Mutations in a minibinder designed against Mycoplasmoides genitalium Prp

The target was the ribosomal processing cysteine protease Prp from Mycoplasmoides genitalium.

Target sequence: MIKINISQNFLVAKGHALFAEKGKDIVCAAISGIIFGGVAWFEPDKIEFTENKLVPSIALKLIDPTPNVAVAFSVITVQLKAIANSYPNHIVINEESYE

Starting binder sequence: GEEERERALAEIAALPPDQRLPRGLADVISQAMDVLLAKGSERAQSLAIELLAPDGDEDAIVRKLEEVFDDPEVSDYLAGVRRFYERMRPIAAQ

Predicted starting complex, target first:
């Protein structure tokens, strides 16, 4: 089970499957691919991104996002929601608005 | 004993720096992430990122966790974790 919390400029994902080896679970591989692949698009000064395999968890926060950065973040979140809708027993997404 | 101490030193020395957290502390950090996400404030987001950063010292992590929970039972557990690291630090330095 992967738990994902999404707000306007912030994303946290928790679960052992975030760091699972290839071939174990295609849903977990898709979620990890969306997050880590999407994060690679941002320049380092546009985000705060950290990961901890022992917890296990990742966190992504946008720093004063421009419209283009906000769109890139929304592409990540739209894809995560699409996977979660198809596999509700593997993923729980909570979406909130923060300021 | 000496055999237990040598095994403990080998286990710590073999870990990458980002994996030297005791398993119990990692579980407490996971629980803290749940608490912080329920709050949703800017400070809670900052703490979540800081708690996941593996290169911080153990005292800094424990102080941040004490800020999250404000709970005597958690504080007692965290004091035990701090004591464990204090005992192991001299051994690792030898």
């Amino acid at each position: 089970m992967i738990k994902i919390n999404i707000s306007q400029n912030f994303l946290v994902a928790k679960g052992h499957a975030l760091f699972a080896e290839k071939g174990k679970d295609i849903v977990c591989a898709a979620i990890s691919g969306i997050i880590f692949g999407g994060v690679a698009w941002f320049e380092p000064d546009k985000i705060e991104f950290t990961e901890n395999k022992l917890v296990p968890s990742i966190a992504l926060k946008l720093i004063d996002p421009t419209p283009n950065v906000a769109v890139a973040f929304s592409v990540i979140t739209v894809q995560l929601k699409a996977i979660a809708n198809s596999y509700p027993n593997h993923i729980v997404i909570n979406e909130e608005s923060y300021e | 004993g000496e055999e237990e101490r040598e095994r403990a030193l080998a286990e710590i020395a073999a870990l990458p720096p980002d994996q030297r957290l005791p398993r119990g502390l990692a579980d407490v950090i996971s629980q803290a992430m749940d608490v912080l996400l329920a709050k949703g404030s800017e400070r809670a987001q900052s703490l979540a990122i800081e708690l996941l950063a593996p290169d911080g010292d153990e005292d800094a992590i424990v102080r941040k966790l004490e800020e999250v929970f404000d709970d005597p039972e958690v504080s007692d557990y965290l004091a035990g974790v701090r004591r464990f690291y204090e005992r192991m630090r001299p051994i690792a330095a030898q």

All structures and effects on binding described here were computed rather than measured, and reflect how a structure prediction model judged each interface.

With isoleucine in place of binder Ser30, predicted binding fell far below that of the parent sequence. The serine, in helix 2, had hydrogen-bonded to target Lys14, including through the backbone, whereas the mutant could not be placed reliably on the target. A branched hydrocarbon was probably a poor substitute for a small polar group beside a charged amine.

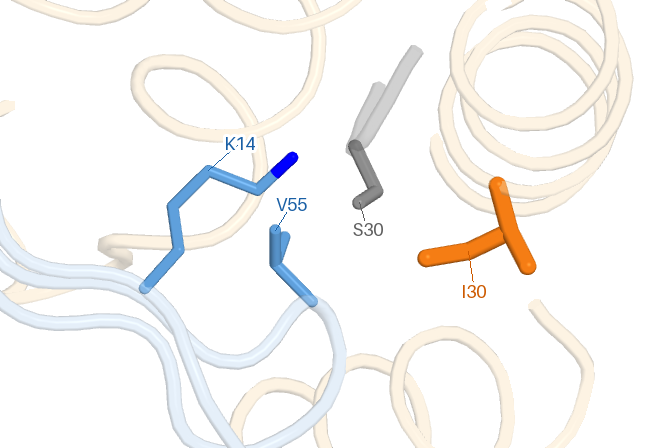
Isoleucine in place of binder Ser30, overlaid on the parent pose near target Lys14 and Val55, with the old side chain gray, the new one orange and target residues blue. Dashes in these pictures mark polar contacts in a single prediction; the text counts only contacts that most of the models share.

According to the structural model, histidine in place of binder Met33, together with valine in place of Leu52, decreased binding. Met33 had only grazed target Val12, Lys14 and Ser57. Leu52, in helix 3, had packed against target Thr50, Asn52, Val55, Ser57 and Ile58 and made a backbone hydrogen bond to Asn52. The mutant's pose was uncertain. The shorter valine may have underfilled this site, although the histidine could also have contributed.

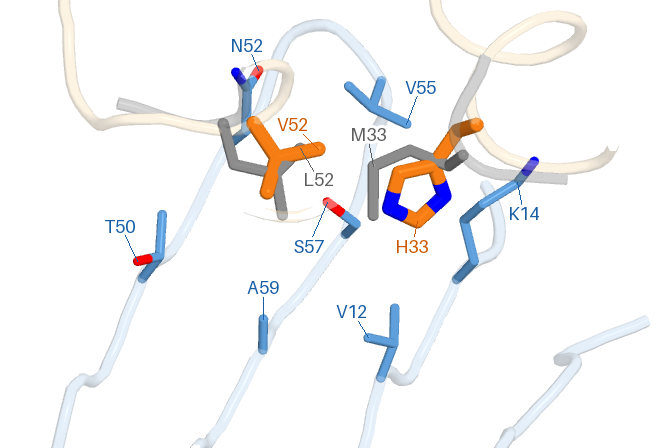
Histidine and valine in place of binder Met33 and Leu52, with target residues including Val12, Lys14, Thr50 and Asn52.

In silico, valine in place of binder Gln19 and asparagine in place of Leu21 sharply lowered affinity. Neither original helix 2 residue had touched the target consistently, so contacts did not explain why the mutant lacked a dependable pose.

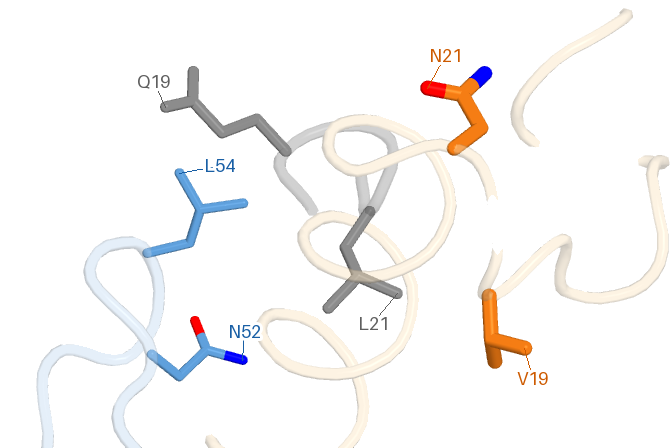
Valine and asparagine in place of binder Gln19 and Leu21, overlaid on the parent pose with target Asn52 and Leu54.

The mutant with serine in place of binder Asp18 and valine in place of Gln45 greatly underperformed the parent sequence in predicted binding. Asp18 had made no lasting contact, while Gln45, in helix 3, had rested against target Phe10. No reliable complex emerged. Valine has less reach and favors helices less than glutamine, but its effect could not be separated from that of the serine.

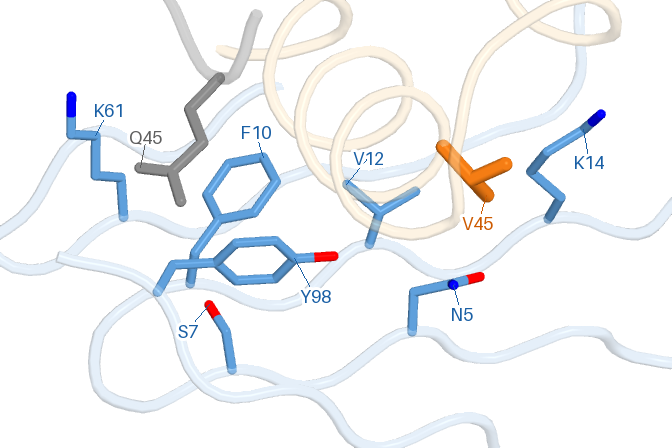
Valine in place of binder Gln45, overlaid on the parent pose with target residues including Phe10, Val12 and Lys61.

The model indicated that tyrosine in place of binder Leu37 weakened binding severely. This helix 2 leucine had packed on Asn5 and Val12 in the target's strands, and the mutant had no well-defined binding mode. The larger, rigid ring probably did not fit the space that leucine had occupied.

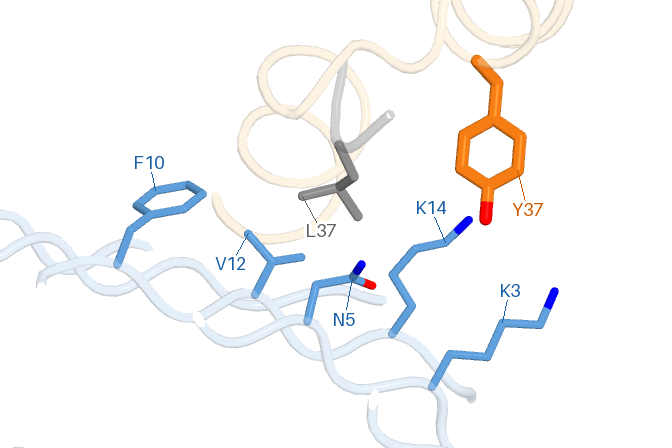
Tyrosine in place of binder Leu37, overlaid on the parent pose with target residues including Asn5, Phe10 and Val12.

With glutamate in place of both binder Asp18 and Ser30, computed affinity declined relative to the parent sequence. Position 18 had lacked a stable contact, whereas Ser30 had hydrogen-bonded to target Lys14. The mutant could not be positioned with confidence. Although glutamate complements lysine in charge, it may have been too long for position 30; the paired mutation left this unresolved.

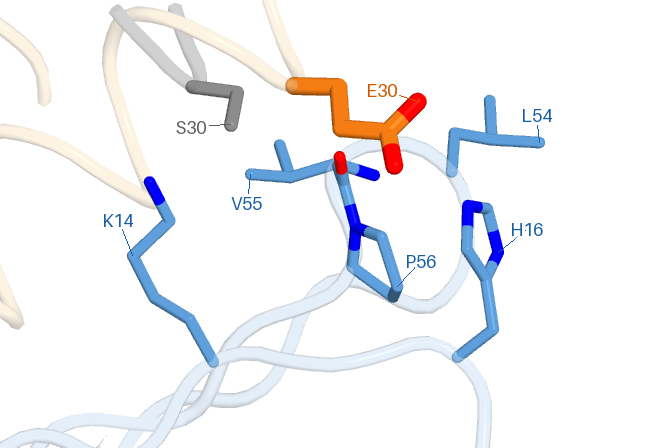
Glutamate in place of binder Ser30, overlaid on the parent pose with target residues including Lys14, Leu54 and Val55.

The mutant carrying tyrosine in place of binder Leu52 was predicted to bind far less well than the parent sequence. The leucine's packing between target Thr50 and Ile58, and its backbone hydrogen bond to Asn52, gave way to an uncertain pose. The site appeared to require a particular shape that a bulky aromatic ring could not supply.

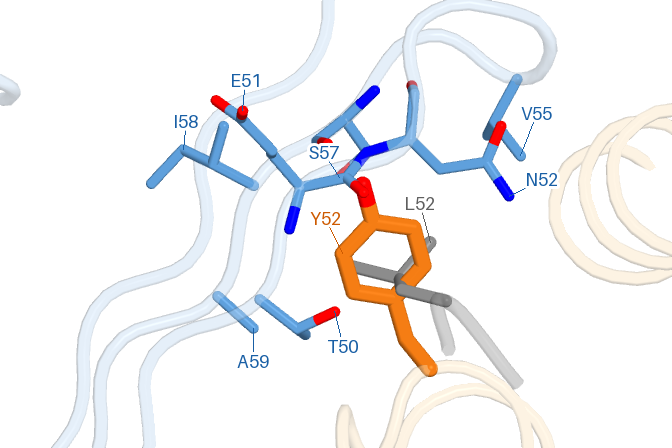
Tyrosine in place of binder Leu52, overlaid on the parent pose with target residues including Thr50, Asn52, Val55 and Ser57.

According to the model, arginine in place of binder Ser30 greatly decreased binding. No credible arrangement replaced the serine's hydrogen bonding to target Lys14. A long cationic side chain would be expected both to crowd and to repel that lysine.

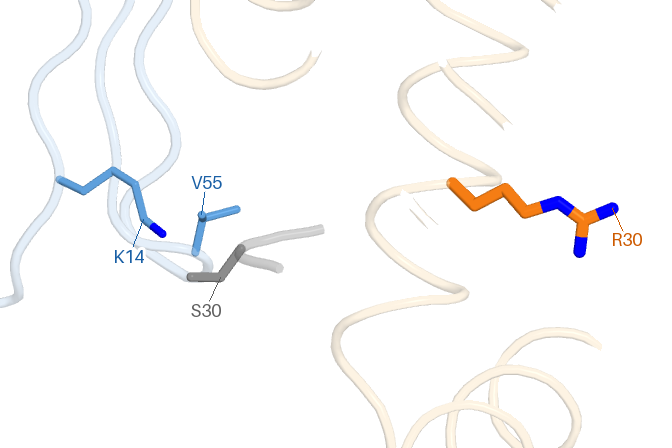
Arginine in place of binder Ser30, overlaid on the parent pose with target Lys14 and Val55.

In silico, aspartate in place of binder Glu42 gave an affinity on par with the parent sequence. The helix 3 glutamate had only brushed target Lys61, whereas aspartate formed a salt bridge with it. Binder Ala26 shifted from target Leu54 to Val55, Leu37 gained target Phe10, and Leu52 lost target Ile58. These exchanges may have balanced out, and the mutation was not retained.

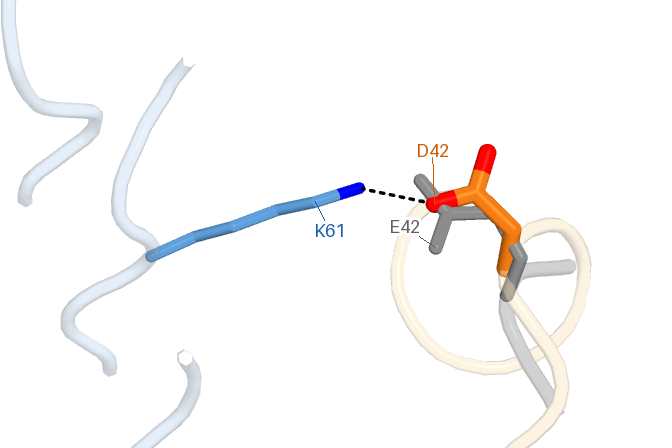
Aspartate in place of binder Glu42, with target Lys61.

The mutant with glutamate in place of binder Pro22 outperformed the parent sequence in predicted binding. The proline, in helix 2, had made no persistent contact, but glutamate packed against Leu54 in a target loop, presumably through its methylene groups. Binder Leu37 also gained target Phe10, while Leu52 lost target Thr50 and Ile58. The added loop contact, and perhaps the removal of a helical proline, could account for the gain. This mutant became the parent sequence.

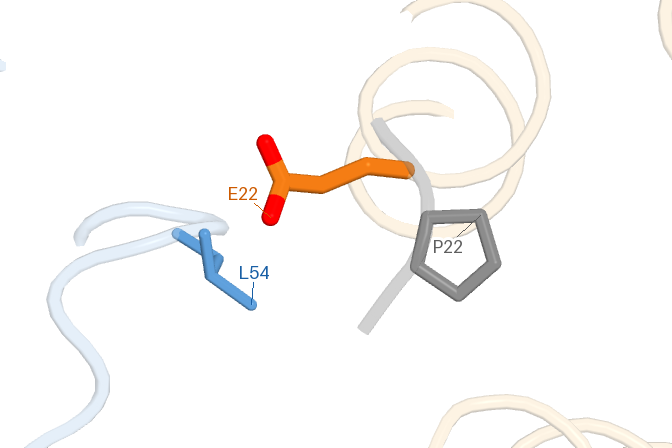
Glutamate in place of binder Pro22, with target Leu54.

In the model, tyrosine in place of binder Asp34 caused a large drop in binding. The helix 2 aspartate had formed a salt bridge with target Lys14, and the mutant's placement was unreliable. Exchanging a compact acid for a large neutral ring probably removed an important electrostatic anchor.

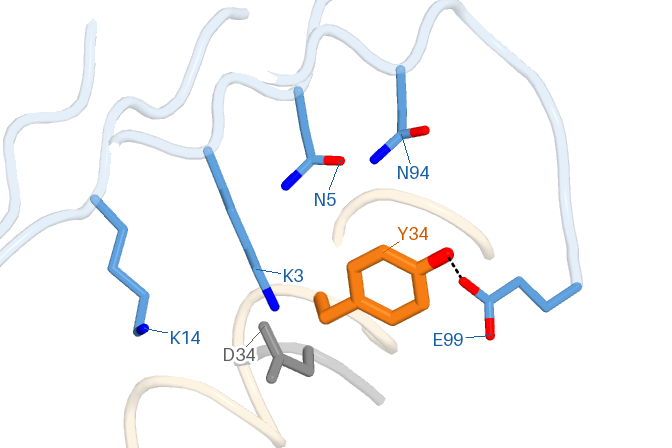
Tyrosine in place of binder Asp34, with target residues including Lys3, Asn5 and Lys14.

With tyrosine in place of binder Leu51, computed affinity declined steeply. This helix 3 leucine had made only marginal contact with target Asn52, which did little to explain the loss of a well-defined complex. Disturbed packing within the binder was one possibility.

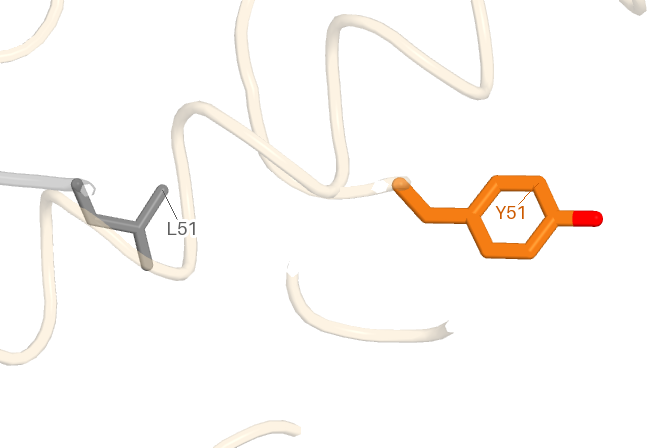
Tyrosine in place of binder Leu51, overlaid on the parent pose, with no target residue near enough to be drawn.

The mutant with aspartate in place of binder Ala26 fell well short of the parent sequence in predicted binding. The helix 2 alanine had packed on target Leu54, which aspartate scarcely reached. Binder Glu22 also lost its packing on Leu54, and Ser30 lost its backbone hydrogen bond to target Lys14. A charge held close to the hydrophobic loop may have loosened this stretch of the helix.

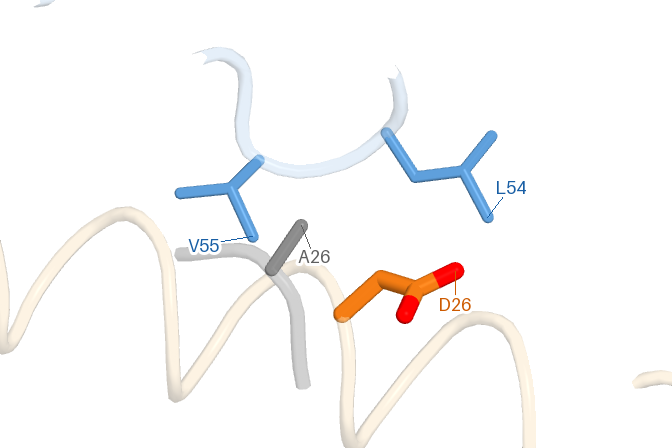
Aspartate in place of binder Ala26, with target Leu54 and Val55.

According to the structural model, glutamate in place of binder Asp55 increased binding. The aspartate, in a binder loop, had not engaged the target steadily. Glutamate packed against target Asn52 and Lys53 and hydrogen-bonded to the Lys53 backbone, suggesting that the extra methylene supplied the necessary reach. The mutation was added to the parent sequence.

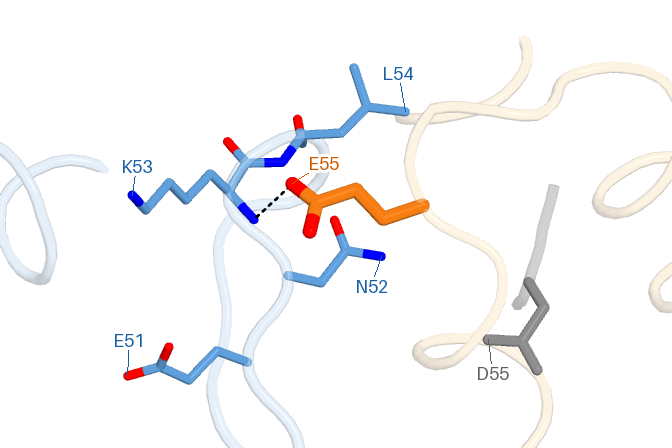
Glutamate in place of binder Asp55, with the earlier binder overlaid on the new pose beside target Glu51, Asn52, Lys53 and Leu54.

In silico, aspartate in place of binder Ser30, combined with leucine in place of Ala48, improved affinity over the parent sequence. At position 30, a salt bridge to target Lys14 replaced the hydrogen bonds. Ala48, in helix 3, had lacked a regular partner, whereas leucine packed on target Phe10 and Val12. Binder Leu37 gained a backbone hydrogen bond to target Tyr98 and Glu42 a salt bridge to target Lys61, although Glu55 lost its Asn52 packing and its hydrogen bond to Lys53. Charge pairing and added hydrophobic burial were both plausible contributors, but neither was tested alone. Both mutations were carried forward.

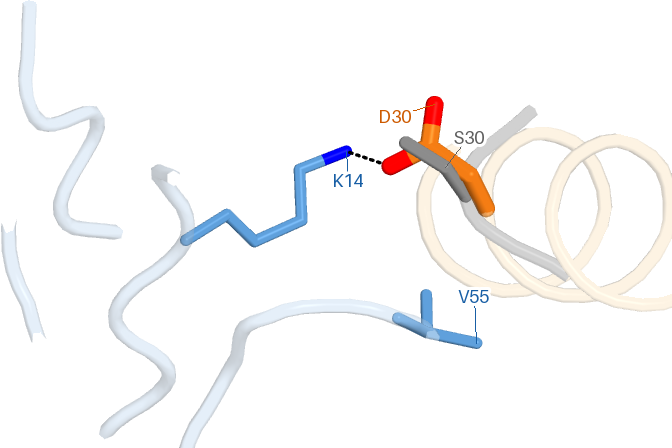
Aspartate in place of binder Ser30, with target Lys14 and Val55.

The mutant with serine in place of binder Ala53 roughly matched the parent sequence in predicted binding. Either residue at this loop position only skimmed target Thr50, so the hydroxyl apparently added little. Alanine was kept.

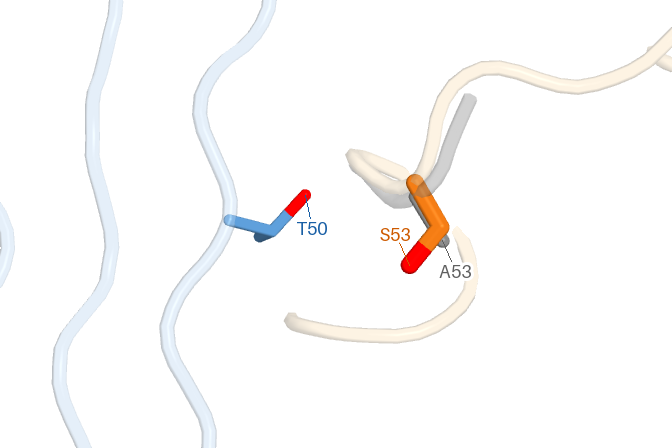
Serine in place of binder Ala53, with target Thr50.

The model indicated that alanine in place of binder Leu52 strongly decreased binding. The leucine had packed on target Thr50 and Asn52, with a backbone hydrogen bond to the latter, and the mutant had no trustworthy pose. A methyl group was probably too small to fill the site and hold the backbone in position.

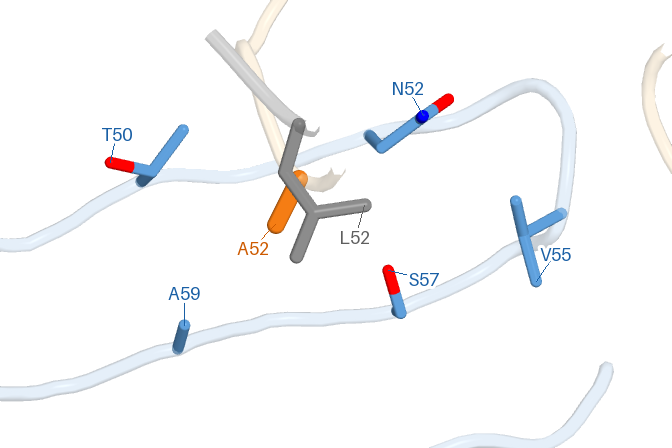
Alanine in place of binder Leu52, with target Thr50, Asn52, Val55, Ser57 and Ala59.

With glutamate in place of binder Asp30 and arginine in place of Glu42, computed affinity declined markedly. Glu30 preserved the salt bridge to target Lys14 and added packing on target Val55, but Arg42 made only slight contact with target Lys61, where there had been a salt bridge. Binder Ser46 gained a hydrogen bond to Lys61, and Leu37 lost target Phe10. Repulsion between arginine and lysine was a plausible cause, although the longer acid at position 30 may have shared responsibility. Neither mutation was kept.

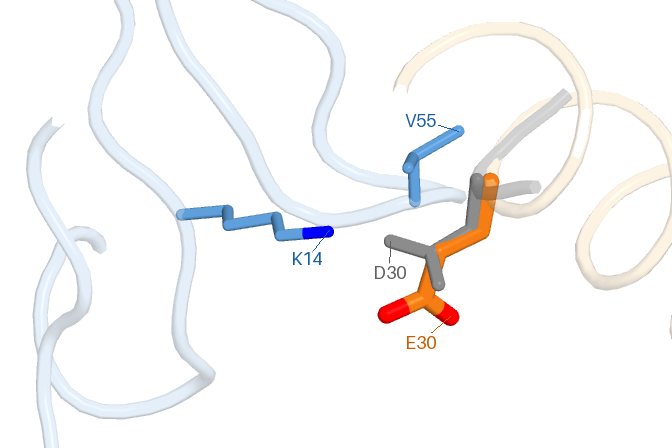
Glutamate in place of binder Asp30, with target Lys14 and Val55.

The best design overall contained Glu22, Asp30, Leu48 and Glu55. It had a confidently modelled interface and was predicted to bind far better than the starting binder.

Final binder sequence: GEEERERALAEIAALPPDQRLERGLADVIDQAMDVLLAKGSERAQSLLIELLAPEGDEDAIVRKLEEVFDDPEVSDYLAGVRRFYERMRPIAAQ

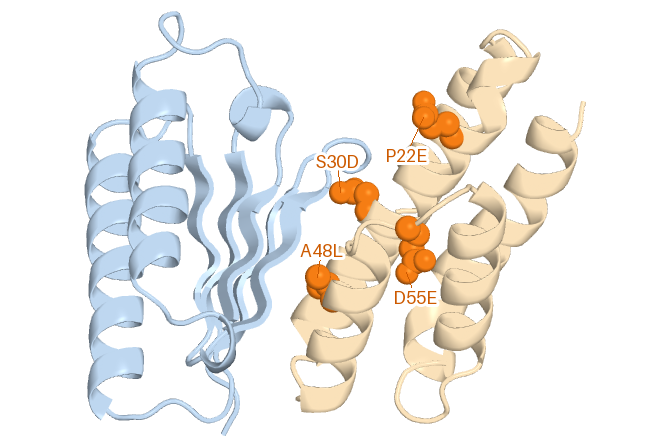
The final complex, with the target pale blue, the binder pale orange and side chains that differ from the start shown as orange spheres.

Taken together, the predictions favored a binder that paired acids with the target's lysines and covered its strands with aliphatic side chains. Binder Asp30 and Asp34 formed salt bridges to target Lys14, with Met33 packed alongside, while Glu42 and Gln45 engaged target Lys61. Binder Leu37 and Leu48 covered target Phe10 and Val12, Ile49 packed on target Phe10, Glu48 and Lys61, and Leu52 sat against target Thr50 and Asn52. At the target's Leu54 and Val55 loop, the favored binder residues were Glu22, a small nonpolar Ala26 and Ile29. Glutamate was also preferred at binder position 55, although its initial contacts did not all persist.

The predictions disfavored tyrosine at binder positions 34, 37, 51 and 52, truncation of Leu52, aspartate at position 26, and isoleucine or arginine at position 30. Glutamate at position 30 and arginine at position 42 appeared only in double mutants, which fared poorly, so the evidence against each was weaker. Short acids beside target Lys14 and closely fitting leucines over the strands were the features to preserve.